# Substitutions in a minibinder against a DsrE family protein

The surface that this binder covers is a patch of helix and neighbouring loops, with strands at its edge, on a DsrE family protein from Gammaproteobacteria. It mixes hydrophobic side chains with acidic ones. The binder has 64 residues and faces it with two helices.

Target sequence: MSRSVLTPLTFLFLLLAHWPSYSSDADRYGVVFHVDSDTKMNHMLRQVGRHHAANHAMPTQVILIAEGVKAALDNATDSSGGAYSAQMEQLIAAGVRIVACETTLTSYGLSADDLALGIETIPSGVAELARLQVSHQWAYIKL

Starting binder: SEKELIKIILVRKMLAVSPANAEVNAAYAKNKASASKEVREAYKAFKKEKKEEFSSLLAELRAV

Modelled complex:
Amino acid sequence: MSRSVLTPLTFLFLLLAHWPSYSSDADRYGVVFHVDSDTKMNHMLRQVGRHHAANHAMPTQVILIAEGVKAALDNATDSSGGAYSAQMEQLIAAGVRIVACETTLTSYGLSADDLALGIETIPSGVAELARLQVSHQWAYIKL
Amino acid sequence: SEKELIKIILVRKMLAVSPANAEVNAAYAKNKASASKEVREAYKAFKKEKKEEFSSLLAELRAV
């Protein structure tokens, strides 16, 4: 195709071809994002998505602590009424792990049952942040 | 490769769960104050079903 640069089918095929099937070496160099606020959550999720698209083979985890867990509730919306859950679910399907702190959920009277699709939980978000850095040398980024 | 195709199919299935869940959540939120007990229980069953569906697909995706 002499000028077949960006048809819809060609574009879709190129995007899907970037889904790596291996990740064992990438587990050694993951990135963990620390999110403790629901303010500007859409901006934070876009930054996570851009990182993941650029480094698809790299394990990527988002840890939600404090008020950050509020954006992971199944019914959470931004100031314009848009659902955070749909954006988080798309990131999870793309290979990002989004993890909420159970201690924080409990302090709000919430549980894992209140979370959006695919959001995981961990007993302590801070402990997991430390574990990933100390035991696996993951990069740490505060958003 | 065959693994890449399987992953693509699973991702498509997972993304199909999200729009249906979001649509029902929005409709329920608009009507929550007037929702009967029967409607509230049906909504809870729907959410459980979608969580299980998404989680099962995600587990399959991670195993590929």

Every structure here is computed, and every gain, loss or tie is an estimate rather than a measurement.

At the start, the binder's first helix lays Met14 and Leu15 against target Ala93, while Ser18, Asn21 and Asn25 form hydrogen bonds to target Glu89 or Asp74. Its second helix brings Phe54 and Leu58 against target Ile92, with charged residues on either side.

Each variant makes one substitution in the working design, meaning the best design so far, and is compared with it. All substitutions are in the binder.

## A22S

For the A22S variant, binding to the target probably improves. Ala22, in the first helix, has no consistent contact, whereas serine just grazes target Ser85. Elsewhere, binder Leu61 settles against target Ala93, and binder Lys47 and Lys51 lose some packing. A small hydroxyl may suit this polar edge, but so light a touch does not establish the cause. A22S enters the working design.

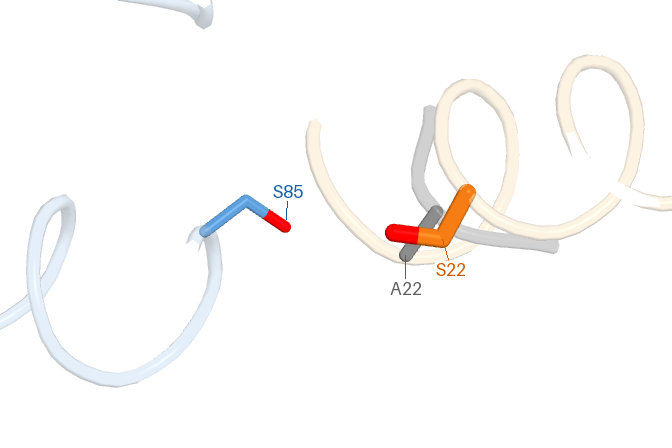
A22S beside target Ser85, with the old side chain in gray, the new one in orange and target residues in blue. Here and below, any dashes link polar atoms that lie close in one sampled model; only those that persist from model to model count as bonds in the text.

## P19L

P19L may make the binder much more potent than the working design. Neither residue keeps a contact with the target, although binder Ser18 now lies closer against target Glu89 and binder Asn25 gains a hydrogen bond to the backbone of target Asp74. Leu61 loses its packing. Proline lacks the amide hydrogen that helical bonding needs, so leucine plausibly steadies the first helix and positions its neighbours. P19L is carried forward with A22S.

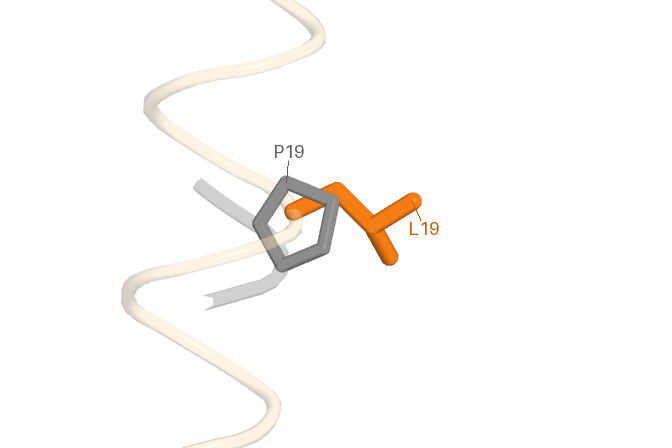
P19L, with no target residue near enough to be drawn.

## V17M

Applied to this binder, V17M is predicted to be detrimental to binding. Valine and methionine both merely brush target Leu117 from the first helix. The longer side chain adds no contact, and the contacts leave the loss unexplained. Val17 stays.

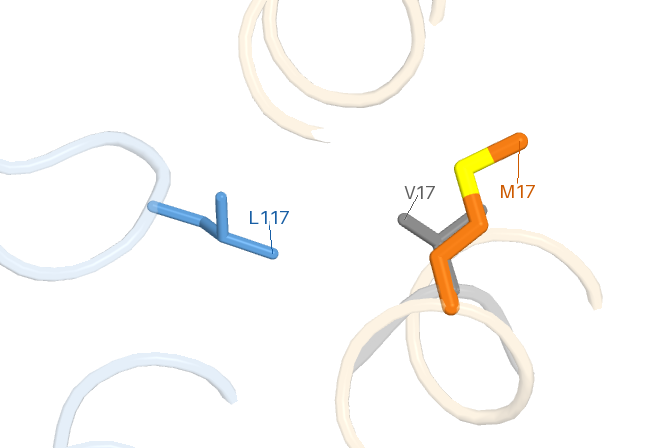
V17M next to target Leu117.

## L15F

L15F is likely to weaken binding relative to the working design. Leu15 rests against target Gln90, and phenylalanine reaches both Gln90 and Ala93. More contact is therefore no guarantee of a better design; perhaps the rigid ring fits this helical surface less comfortably. Leucine is retained.

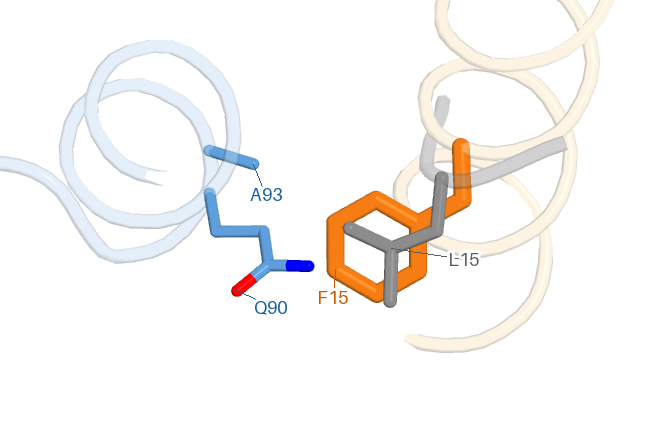
L15F with target Gln90 and Ala93.

## F54D

For the F54D variant, binding probably deteriorates sharply. From the second helix, Phe54 spans target Glu89, Ile92, Leu117 and Gly118. Aspartate keeps only Leu117 and puts a negative charge near Glu89. The binder shifts, and its Ser18, Asn21 and Asn25 each lose a hydrogen bond. Lost hydrophobic cover and charge repulsion could both contribute. The variant is dropped.

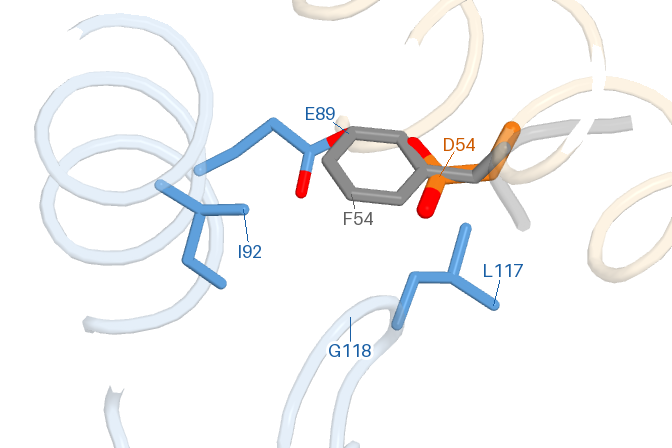
F54D among target Glu89, Ile92, Leu117 and Gly118.

## V11A

V11A may leave the binder about as potent as the working design. Val11, in the first helix, only skims target Ala93. Alanine sits more snugly there, and binder Leu15 also reaches Ala93, yet this brings no clear advantage. The position appears to accept either small hydrophobic residue, and Val11 remains.

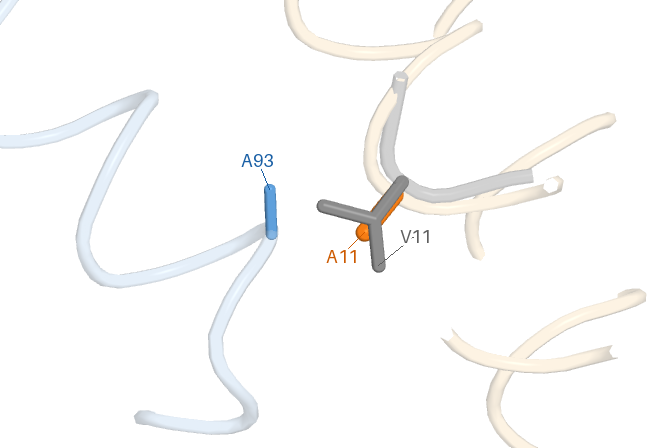
V11A beside target Ala93.

## F54V

In this binder, F54V is predicted to be highly detrimental to binding. Of the target residues under the phenyl ring, valine reaches only Leu117. Binder Leu58 picks up Gly118, while Asn25 loses its bond to the target Asp74 backbone. Since valine is uncharged, the result suggests that losing the ring's coverage is costly even without repulsion. Phe54 stays.

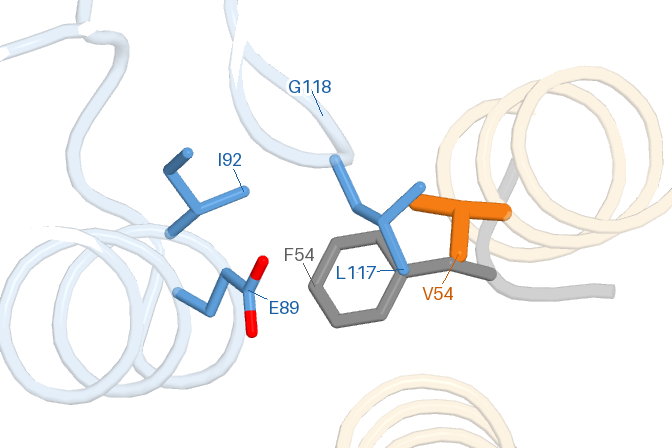
F54V with target Glu89, Ile92, Leu117 and Gly118.

## F54W

F54W is likely to bind far less well than the working design. Tryptophan touches the same target residues as phenylalanine, but binder Leu58 loses its hold on target Ile92. The larger ring may crowd the site. Taken with aspartate and valine, this points to a need for phenylalanine's particular size and shape, and it is kept.

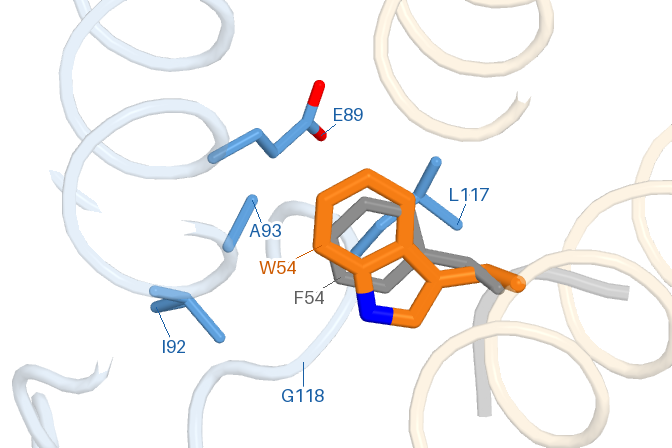
F54W among target Glu89, Ile92, Ala93, Leu117 and Gly118.

## M14Y

For the M14Y variant, binding probably suffers greatly. Met14 lies against target Ala93, but with tyrosine the binder cannot be placed reliably, so no new contacts can be described. One possibility is that a flexible methionine fits where a stiff ring with a hydroxyl cannot. Met14 is retained.

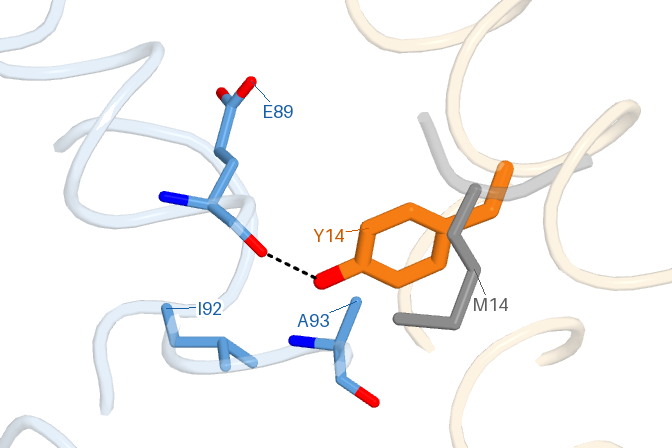
M14Y near target Glu89, Ile92 and Ala93.

## L61A

L61A may leave the binder's potency essentially unchanged. Leu61, near the end of the second helix, has only a glancing contact with target Ala93, and alanine has no lasting one. That contact seems dispensable, but with nothing gained the working design keeps leucine.

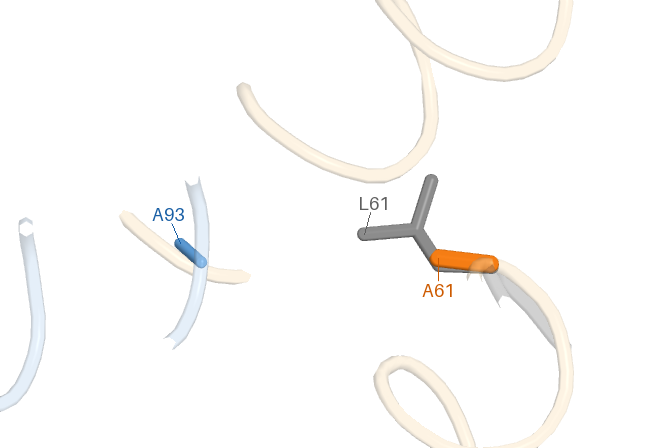
L61A and target Ala93.

## E38K

Applied to this binder, E38K is predicted to be neutral for binding. Neither glutamate nor lysine at this second-helix position engages the target. Positive charge apparently offers little when it has no partner, even though the target site carries several acids. Glu38 stays.

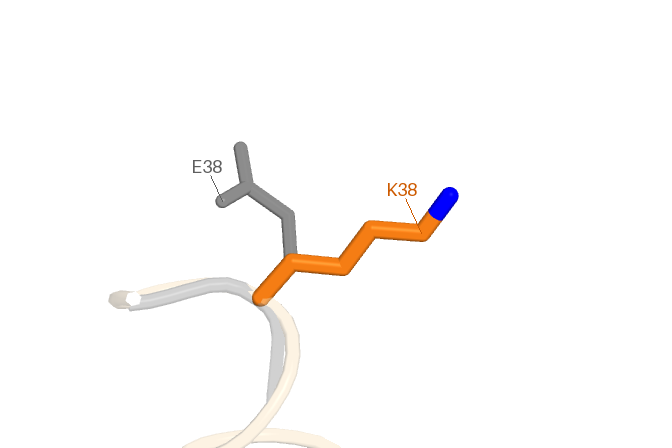
E38K, with the old binder superimposed on the new pose and no target residue close enough to show.

## S18D

Relative to the working design, S18D is likely detrimental to binding. Ser18 lies against target Glu89 and hydrogen-bonds to it. Aspartate bonds to target Ser85 instead, while holding its negative charge close to Glu89. Binder Leu15 trades target Gln90 for Glu89, and Phe54 loses target Ile92. Repulsion between the acids plausibly unsettles the interface, and the substitution is set aside.

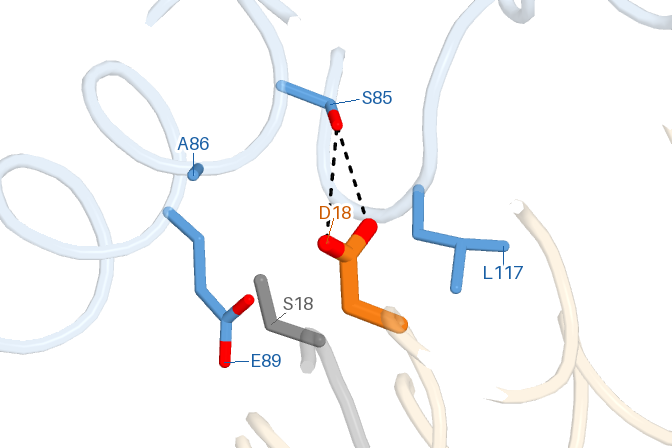
S18D with target Ser85, Ala86, Glu89 and Leu117.

## N21F

For the N21F variant, binding probably weakens. Asn21, in the first helix, hydrogen-bonds to target Asp74 and touches Leu117. Phenylalanine contacts both but cannot make that bond, and binder Asn25 also loses a bond to Asp74. Binder Lys47 gains bonds to the target backbone at Asp113 and Leu115, which apparently do not make up for covering a carboxylate with a nonpolar ring. The variant is not adopted.

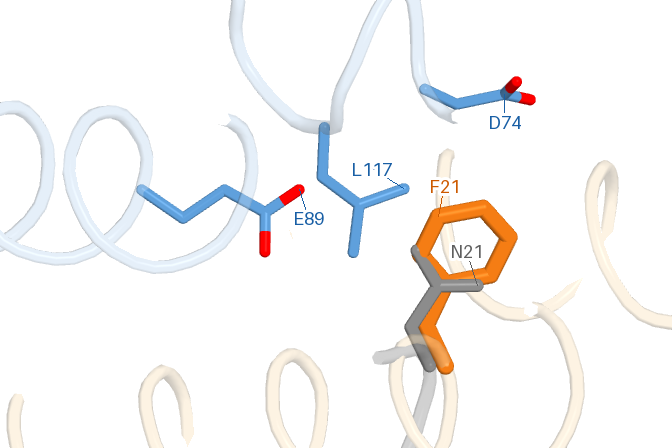
N21F near target Asp74, Glu89 and Leu117.

## S18G

S18G may yield a binder about as potent as the working design. Glycine gives up the hydrogen bond to target Glu89 and only brushes Glu89 and Leu117. Binder Leu15, Lys51 and Leu61 gain contacts, while Asn25 loses its backbone bond to target Asp74. Serine's hydrogen bond thus seems replaceable, perhaps because a tiny residue lets its neighbours adjust. Ser18 remains.

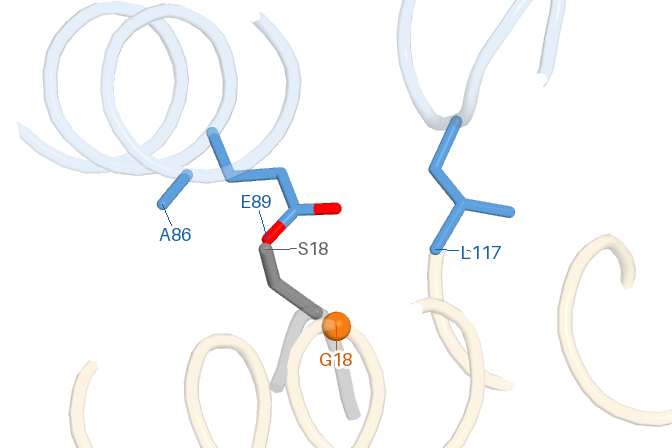
S18G with target Ala86, Glu89 and Leu117.

## N21K

In this binder, N21K is predicted to benefit binding. Where asparagine offers a hydrogen bond to target Asp74, lysine forms salt bridges to both Asp74 and Glu89 and a hydrogen bond to Ser85. Its long stem lies along Asp74 and keeps the contact with Leu117. A positive tip between two acids probably outweighs the loss of binder Asn25's bond to the Asp74 backbone. N21K joins A22S and P19L in the working design.

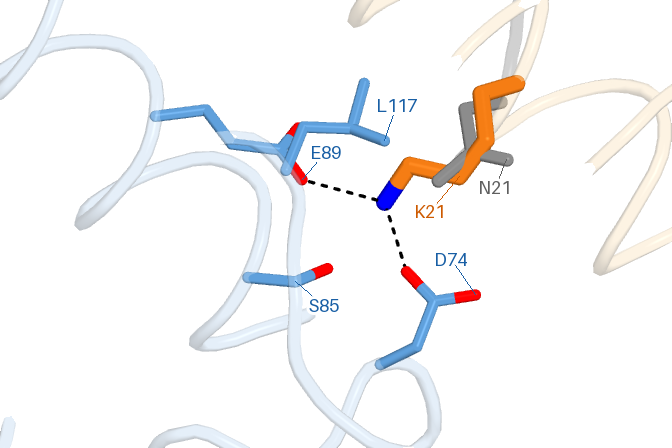
N21K among target Asp74, Ser85, Glu89 and Leu117.

## K21M

K21M is likely to reduce binding relative to the updated working design. Methionine keeps the contact with target Leu117 but loses those with Asp74, Glu89 and Ser85. Binder Asn25 also releases Asp74, and Val11 loses its packing against target Ala93. Methionine is long and flexible like lysine, so the comparison suggests that the charged tip supplies the advantage. Lys21 stays.

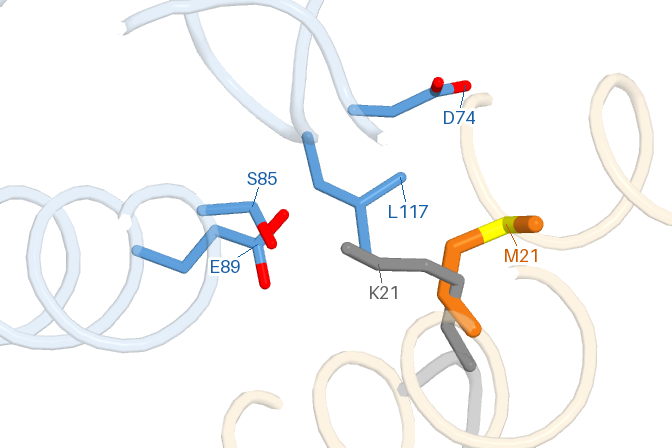
K21M with target Asp74, Ser85, Glu89 and Leu117.

## N25D

For the N25D variant, binding probably deteriorates severely. Asn25, a turn along the helix from Lys21, hydrogen-bonds to target Asp74. Aspartate has nearly the same shape but sets one negative charge against another. Binder Lys21 also loses its links to target Ser85 and Glu89, so repulsion seems to disrupt the surrounding polar network. Asparagine is retained.

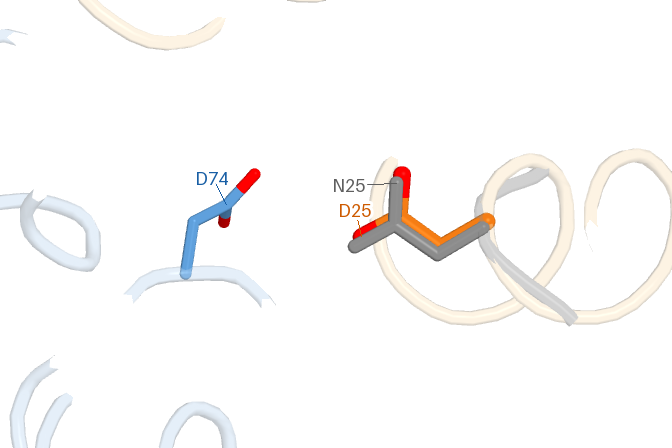
N25D beside target Asp74, with the old binder superimposed on the new pose.

## S18L

S18L may render the binder far less potent than the working design. Leucine presses against target Glu89 and Gln90 without serine's hydrogen bond. Binder Val11 and Leu15 lose their packing against the target helix, and Lys21's packing moves from target Asp74 to Glu89. Because glycine also lacks the bond and is tolerated, albeit before N21K, bulk is the likelier problem. Ser18 is kept.

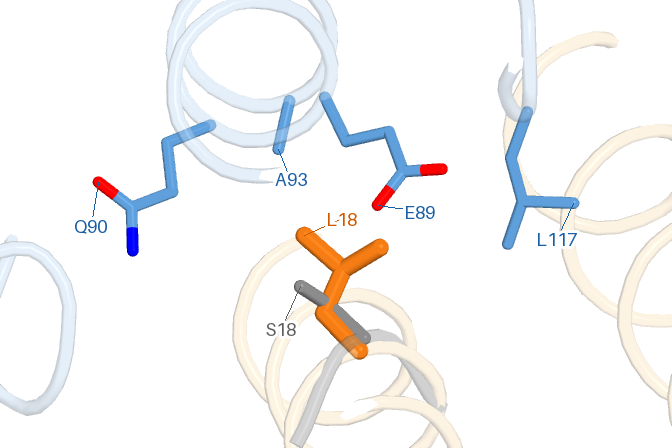
S18L near target Glu89, Gln90, Ala93 and Leu117, with the old binder superimposed on the new pose.

## The resulting design

The best design overall combines P19L, N21K and A22S. It is predicted to bind far better than the starting binder, and its interface is modelled with confidence.

Final binder: SEKELIKIILVRKMLAVSLAKSEVNAAYAKNKASASKEVREAYKAFKKEKKEEFSSLLAELRAV

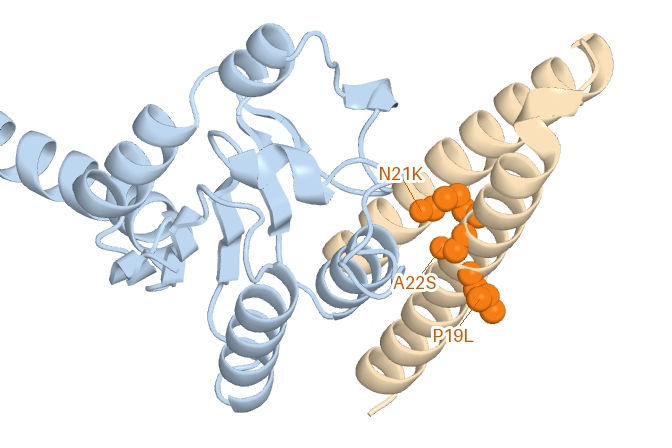
The whole final complex, with the target in pale blue, the binder in pale orange and the side chains that differ from the start as orange spheres.

## What this target asks of a binder

The predictions favor a closely fitted hydrophobic centre. Binder position 54 is best served by phenylalanine over target Glu89, Ile92, Leu117 and Gly118; the smaller, larger and acidic replacements tried all fare much worse. Leu58 accompanies it at Ile92, while Met14 and Leu15 meet target Ala93 and Gln90, where the aromatic replacements do worse.

At the acidic part of the site, they favor lysine at binder position 21, bridging target Asp74 and Glu89, with a neutral hydrogen-bond donor at 25 and a small residue at 18. Acids at 18 or 25, bulk at 18 and nonpolar side chains at 21 are best avoided. Binder Lys47, Lys51 and Arg62 add modelled salt bridges to target Asp74, Asp113 and Glu120, although no variant tests them.

Finally, the predictions favor leucine over proline at binder position 19, probably for the helix's sake, serine over alanine at 22, and valine over methionine at 17. Positions 11, 38 and 61 tolerate the changes tried.